Scientist: The target is a threonyl-tRNA synthetase editing domain-containing protein from unclassified Candidatus Bathyarchaeota, possibly just one domain of it: MVRISHGKLWPSWQLPPARLTRLPWAVRVKRLSTSHLRRWALRLLLIHASRFWWRIRGPARGLAVKDDPEPEEADLKDVVVCFTAVEKGDGVFHAELVNKAKGEVLKFAERIGCRRVVVYPYAHLSTELARPETALVVLKAFEEALRAEGLVVIRSPFGYYKEFLLHCKGHPLSEAFREIRP

The starting binder is a nanobody, numbered sequentially along the chain, not by an antibody scheme: QVQLQESGGGLVQAGGSLRLSCTASGRTLGYYSVGWFRQAPGKDREFVAAIGLDGSDTDNAGSVKGRFTISRDNAKNTVYLQMNSLKPEDTAVYYCAAVAGFYGTKESDYKYWGQGTQVTVSS

What is the site like?

Colleague: The target offers an acidic stretch from Asp68 to Glu73, hydrophobic strand residues including Leu76, Val79, Val152 and Ile154, and the basic Lys77, Arg115 and Arg116. All the structures and binding effects here are computed predictions, not laboratory measurements.

Scientist: The first trial makes Y31G and D54E in the binder. Tyr31 in CDR1 packs against the target's Glu70, Pro71, Glu143 and Ile154 and hydrogen-bonds to Glu143. Asp54 in CDR2 has no stable contact. How does the pair look for binding?

Colleague: Very poor: predicted binding deteriorates sharply, and no reliable pose emerges. Glycine removes the ring and loosens the backbone, a likely cost, though D54E may contribute.

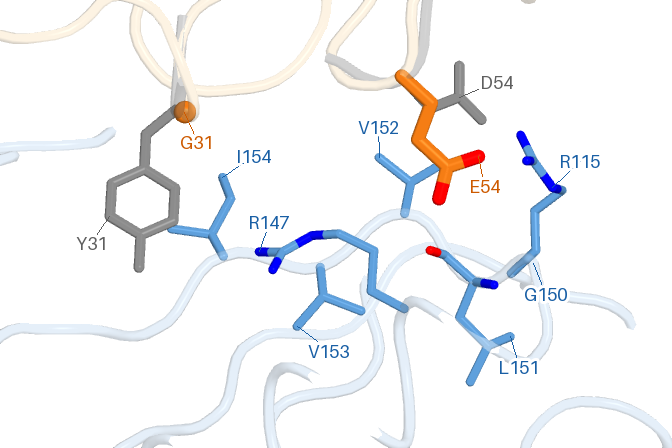
Y31G and D54E overlaid on the earlier pose near the target's Arg147, Val152 and Ile154, with old side chains gray, new ones orange and target residues blue. Throughout, dashed lines are the polar contacts of just the one model drawn; the description keeps to bonds found in a majority of the models.

Scientist: I'm thinking about Y31F with L53M. Tyr31 has those same contacts, and Leu53 in CDR2 rests on the target's Val152 and Ile154. Worth it?

Colleague: Probably not; binding is predicted to fall. The placement becomes uncertain. Phenylalanine lacks the hydroxyl and methionine is more flexible than leucine, so either could be responsible.

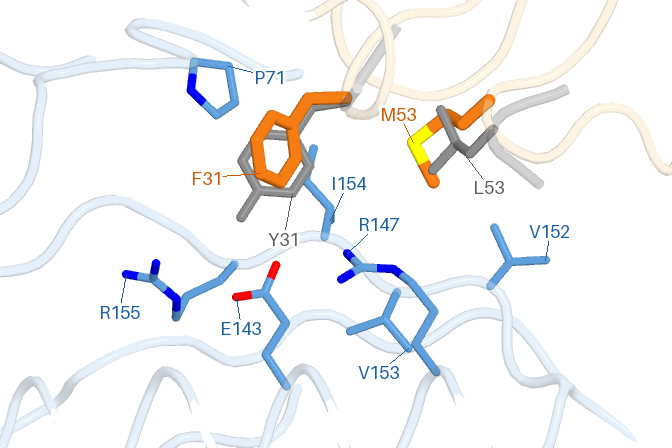
Y31F and L53M with the target's Pro71, Glu143, Val152 and Ile154.

Scientist: Asp54 has no steady partner, and Gly101 in CDR3 grazes the target's Leu76 and Ile154. Does D54Y with G101V compromise recognition?

Colleague: Yes, predicted recognition suffers badly, with no dependable pose. Both add bulk, and valine may not fit where glycine approaches the target, but their effects can't be separated.

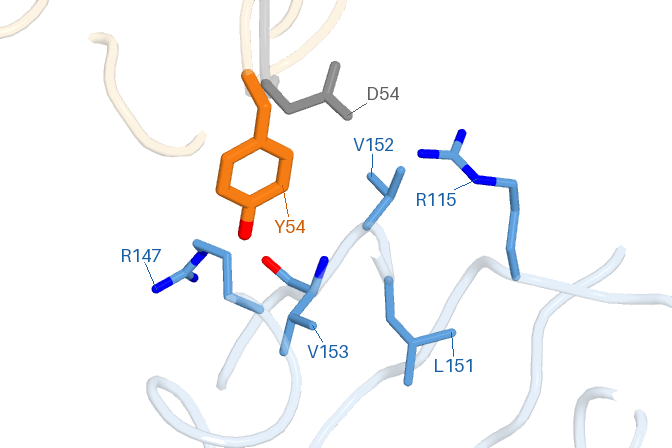
D54Y overlaid on the earlier pose near the target's Arg115, Arg147 and Val152.

Scientist: Ala100 in CDR3 sits against the target's Pro71 and Ala74. Would A100D strengthen the grip?

Colleague: No, the modelled grip is far weaker, and the binder finds no convincing position. Aspartate probably pays to shed its water in a snug nonpolar spot, with the target's Glu73 nearby to repel it.

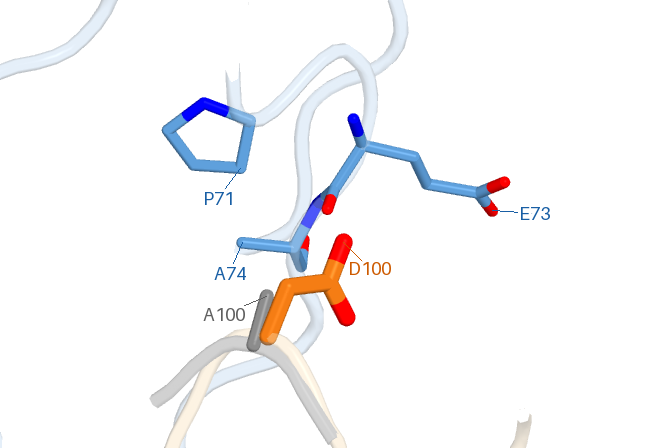
A100D overlaid on the earlier pose beside the target's Pro71, Glu73 and Ala74.

Scientist: In CDR3, Phe102 packs against the target's Leu76, Val79, Arg116 and Val152, and Lys111 forms a salt bridge with Glu73. Does F102Y with K111R reduce affinity?

Colleague: Yes, predicted affinity drops, and the pose is unreliable. A hydroxyl may be unwelcome in that greasy patch, or arginine may bridge less well despite keeping the charge.

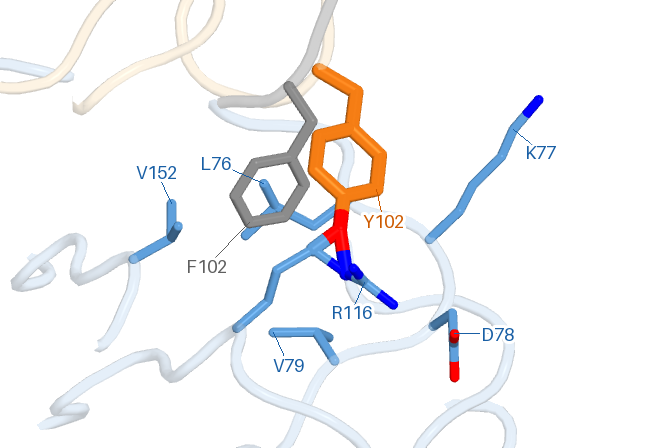
F102Y with the target's Leu76, Val79, Arg116 and Val152.

Scientist: Tyr32 in CDR1 lies against the target's Glu70 and hydrogen-bonds to it. How does Y32L look?

Colleague: Very poor, with a large predicted loss of binding and no trustworthy pose. Leucine offers neither a flat ring nor a donor for the carboxylate, which plausibly explains it.

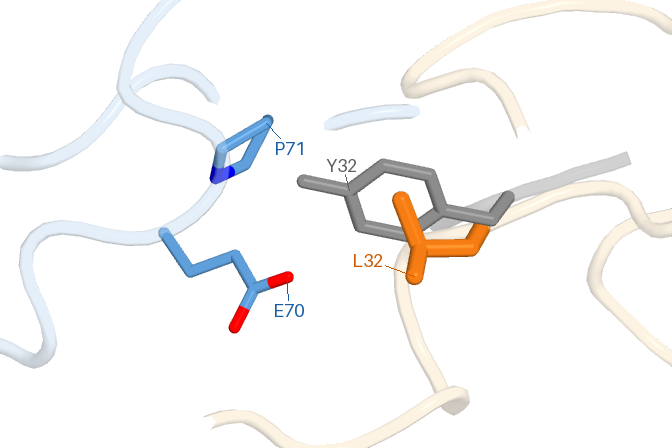
Y32L beside the target's Glu70 and Pro71.

Scientist: I'm considering R27L with L53I. Arg27 in CDR1 packs on the target's Glu70 and forms salt bridges with Glu70 and Glu72, while Leu53 touches Val152 and Ile154. Worth it?

Colleague: Probably, yes. A gain in binding is predicted, and this replaces the start as the working design. Leu27 only brushes Glu70, and Ile53 packs on Ile154. The binder's Thr28 now hydrogen-bonds to Glu70 through both backbone and side chain, while Tyr31 gives up its Glu143 bond and Ile154 packing. Exposed salt bridges can be worth little, and CDR1 may sit better this way, but neither substitution can be credited alone.

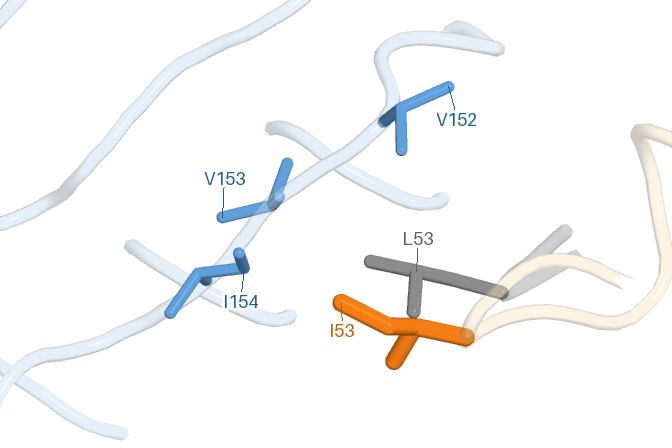
L53I with the target's Val152, Val153 and Ile154.

Scientist: Given that light contact between Leu27 and Glu70, does L27N compromise recognition?

Colleague: Yes, severely, in the prediction. No clear pose remains, which so faint a contact doesn't explain. Perhaps leucine and arginine's long aliphatic stem both support the loop in a way that short, polar asparagine cannot.

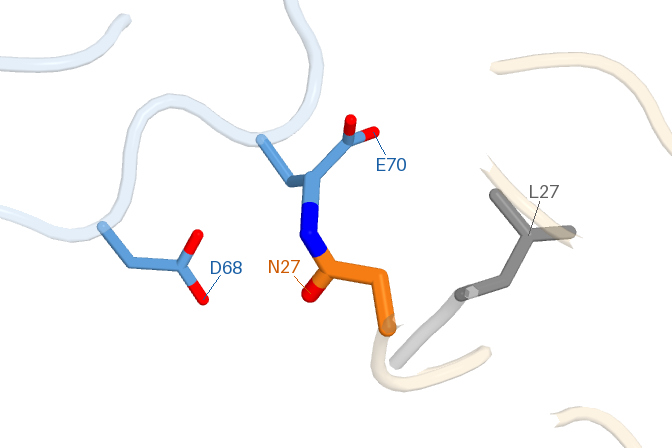
L27N near the target's Asp68 and Glu70.

Scientist: Gly104 in CDR3 makes no lasting contact. Would G104E strengthen the grip?

Colleague: Yes, it is expected to strengthen binding, and it joins the working design. Glu104 packs against the target's Lys77 and forms a salt bridge with it. The binder's Asp109 also pairs with Lys77, while Asp54 loses some packing against the target's Arg147. Negative charge seems to suit this basic edge of the site.

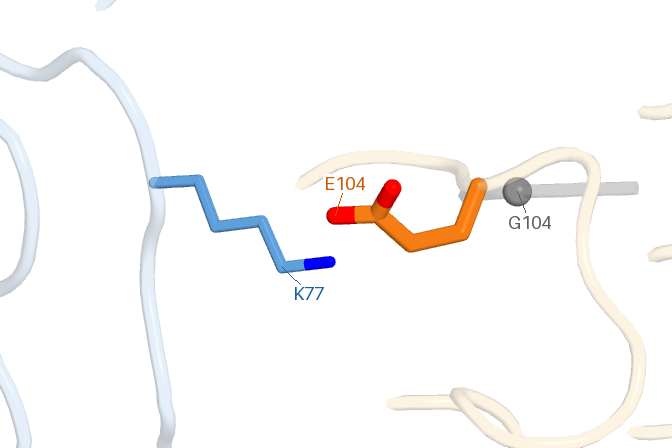
G104E beside the target's Lys77.

Scientist: Gly26 in CDR1 skims the target's Glu70, and Tyr103 in CDR3 just reaches Arg116. Does G26N with Y103D reduce affinity?

Colleague: Yes, computed affinity decreases, so neither is kept. Asn26 still only skims Glu70, and Asp103 has no stable contact, so an acid near an arginine doesn't guarantee a salt bridge. Losing either the glycine or the ring might alter a loop's shape.

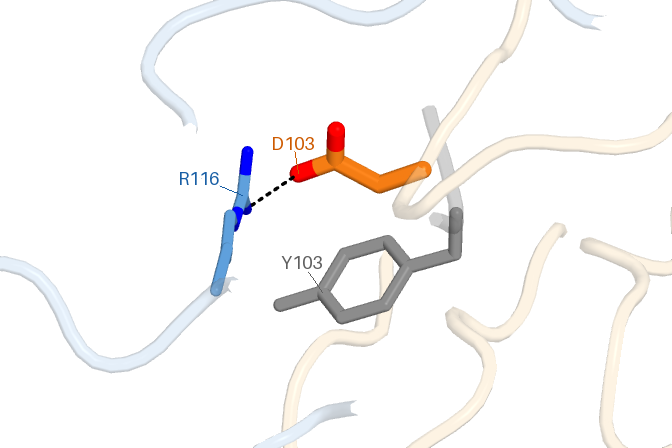
Y103D near the target's Arg116.

Scientist: Neither Gly30 in CDR1 nor Val99 in CDR3 holds a contact with the target. How does G30I with V99I look?

Colleague: Promising: predicted binding improves, and both enter the working design. Neither isoleucine engages the target steadily, but Tyr31 gains a hydrogen bond to the target's Asp68, and Glu104 a salt bridge to Arg116. One or both may help indirectly, by bracing the loops.

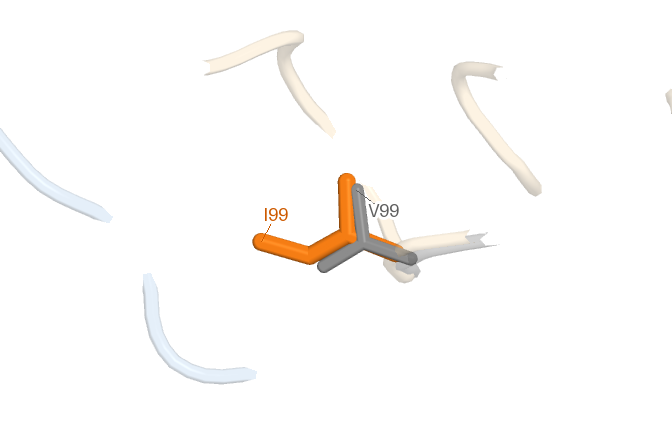
V99I, with no target residue close enough to be drawn.

Scientist: What about F102M? Phe102 now contacts the target's Leu76, Val79, Arg116, Val152 and Ile154. Worth it?

Colleague: Probably not; binding is predicted to fall. The pose shifts, with Met102 packing on Leu76, Lys77 and Arg116 and making a backbone-to-backbone hydrogen bond with Asp75. Tyr31 returns to Glu143 and Ile154, and Ile30 meets the target's Arg147. But Tyr31 loses Asp68, and Arg116 loses its bonds to Glu104 and the binder's Tyr103 backbone. A flexible chain apparently fills the hydrophobic patch less well than the ring.

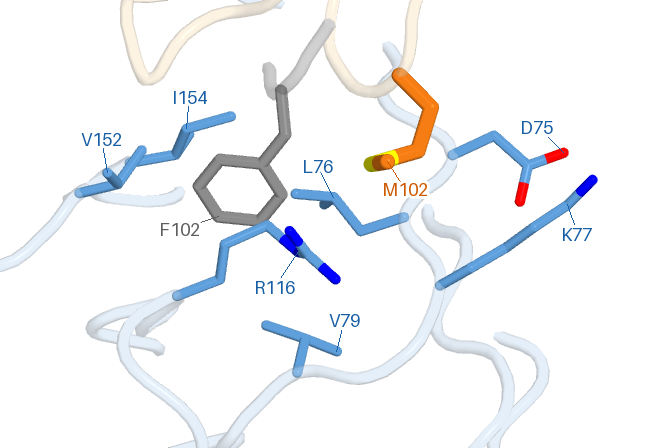
F102M among the target's Asp75, Leu76, Lys77, Val79 and Arg116.

Scientist: In CDR3, Ser108 has no regular partner and Asp109 forms a salt bridge with the target's Lys77. Does S108D with D109S compromise recognition?

Colleague: Yes, modelled recognition is compromised, and the working design stands. Ser109 makes only a hydrogen bond to Lys77, and Asp108 finds no steady contact. The net charge is unchanged, which suggests that its placement matters.

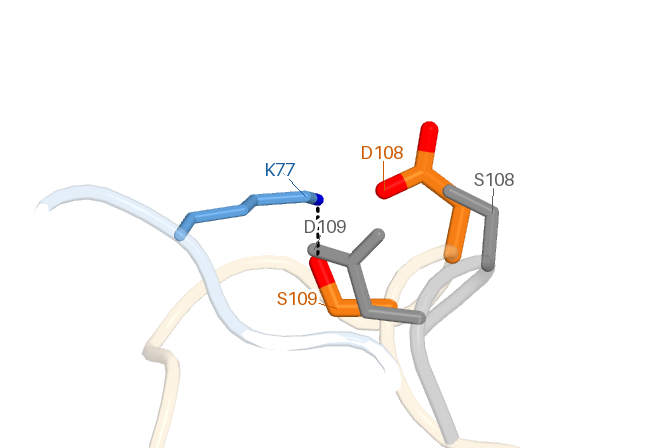
S108D and D109S near the target's Lys77.

Scientist: Would F102Y alone strengthen the grip, with Phe102 still seated on Leu76, Val79, Arg116, Val152 and Ile154?

Colleague: No, the predicted grip weakens greatly. The binder shifts, leaving Tyr102 barely reaching the target's Asp75, Leu76 and Lys77. Tyr31 again trades Asp68 for Glu143 and Ile154, and Tyr103 and Glu104 lose their bonds to Arg116. The patch probably has no room or partner for a hydroxyl, which may also have hurt the earlier pairing with K111R.

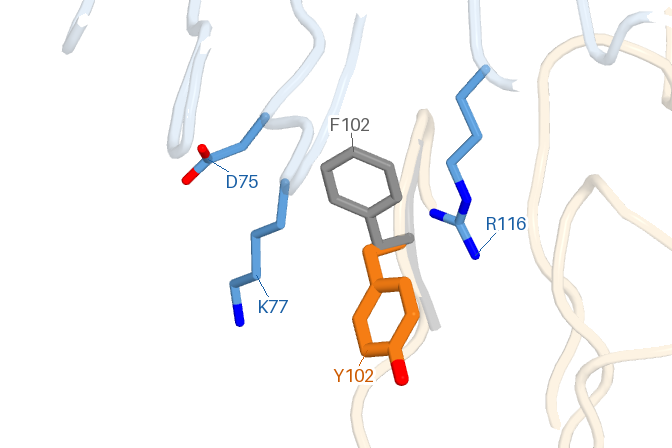
F102Y near the target's Asp75, Lys77 and Arg116, with the old binder overlaid on the new pose.

Scientist: Ser33 in CDR1 has no persistent contact, and Gly101 lightly touches the target's Leu76 and Ile154. Does S33N with G101S reduce affinity?

Colleague: Yes, computed affinity falls steeply. Asn33 stays unengaged, and Ser101 hydrogen-bonds to the backbone of the target's Asp75. Meanwhile Tyr31 loses its bond to Asp68, and Tyr103 and Glu104 lose theirs to Arg116. As with valine, a side chain at 101 may crowd the interface, though neither substitution is tested alone.

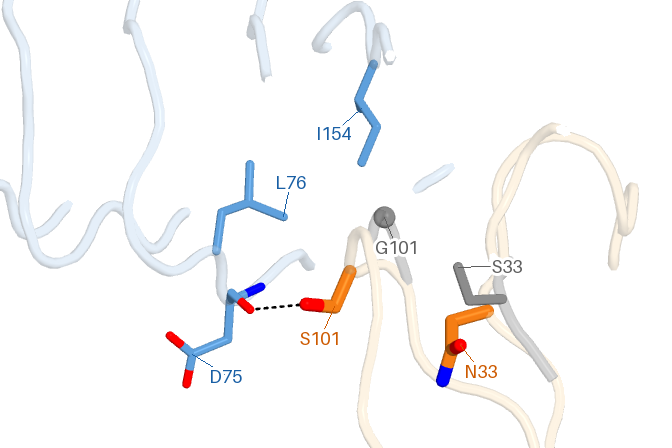
S33N and G101S with the target's Asp75, Leu76 and Ile154.

Scientist: Which design is best overall?

Colleague: The one carrying R27L, G30I, L53I, V99I and G104E. It is predicted to bind far better than the start, with a confidently modelled interface: QVQLQESGGGLVQAGGSLRLSCTASGLTLIYYSVGWFRQAPGKDREFVAAIGIDGSDTDNAGSVKGRFTISRDNAKNTVYLQMNSLKPEDTAVYYCAAIAGFYETKESDYKYWGQGTQVTVSS

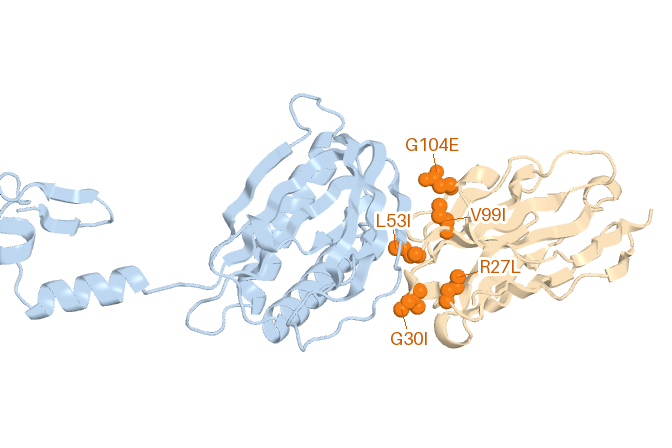
The final complex, with the target pale blue, the binder pale orange and side chains that differ from the start as orange spheres.

Scientist: So what does this target want from a binder?

Colleague: The predictions favor a nonpolar center: phenylalanine at binder position 102 on the patch around Leu76, Val79 and Val152, a small alanine at 100 against Pro71 and Ala74, and an aliphatic residue such as Ile53 on Val152 and Ile154. The acidic stretch takes hydrogen-bond donors, with Thr28 and Tyr32 on Glu70 and Tyr31 on Asp68.

Around that center, they favor well-placed charges: the binder's Asp57 with Arg115, Asp109 with Lys77, Lys111 with Glu73, and Glu104 with Arg116, which the Tyr103 backbone also holds. Hydrophobic residues at 27, 30 and 99 may support the loops.

They disfavor tyrosine or methionine at 102, aspartate at 100, leucine at 32 and asparagine at 27. On weaker evidence from paired substitutions, they also argue against replacing Tyr31, Gly101 or Asp109.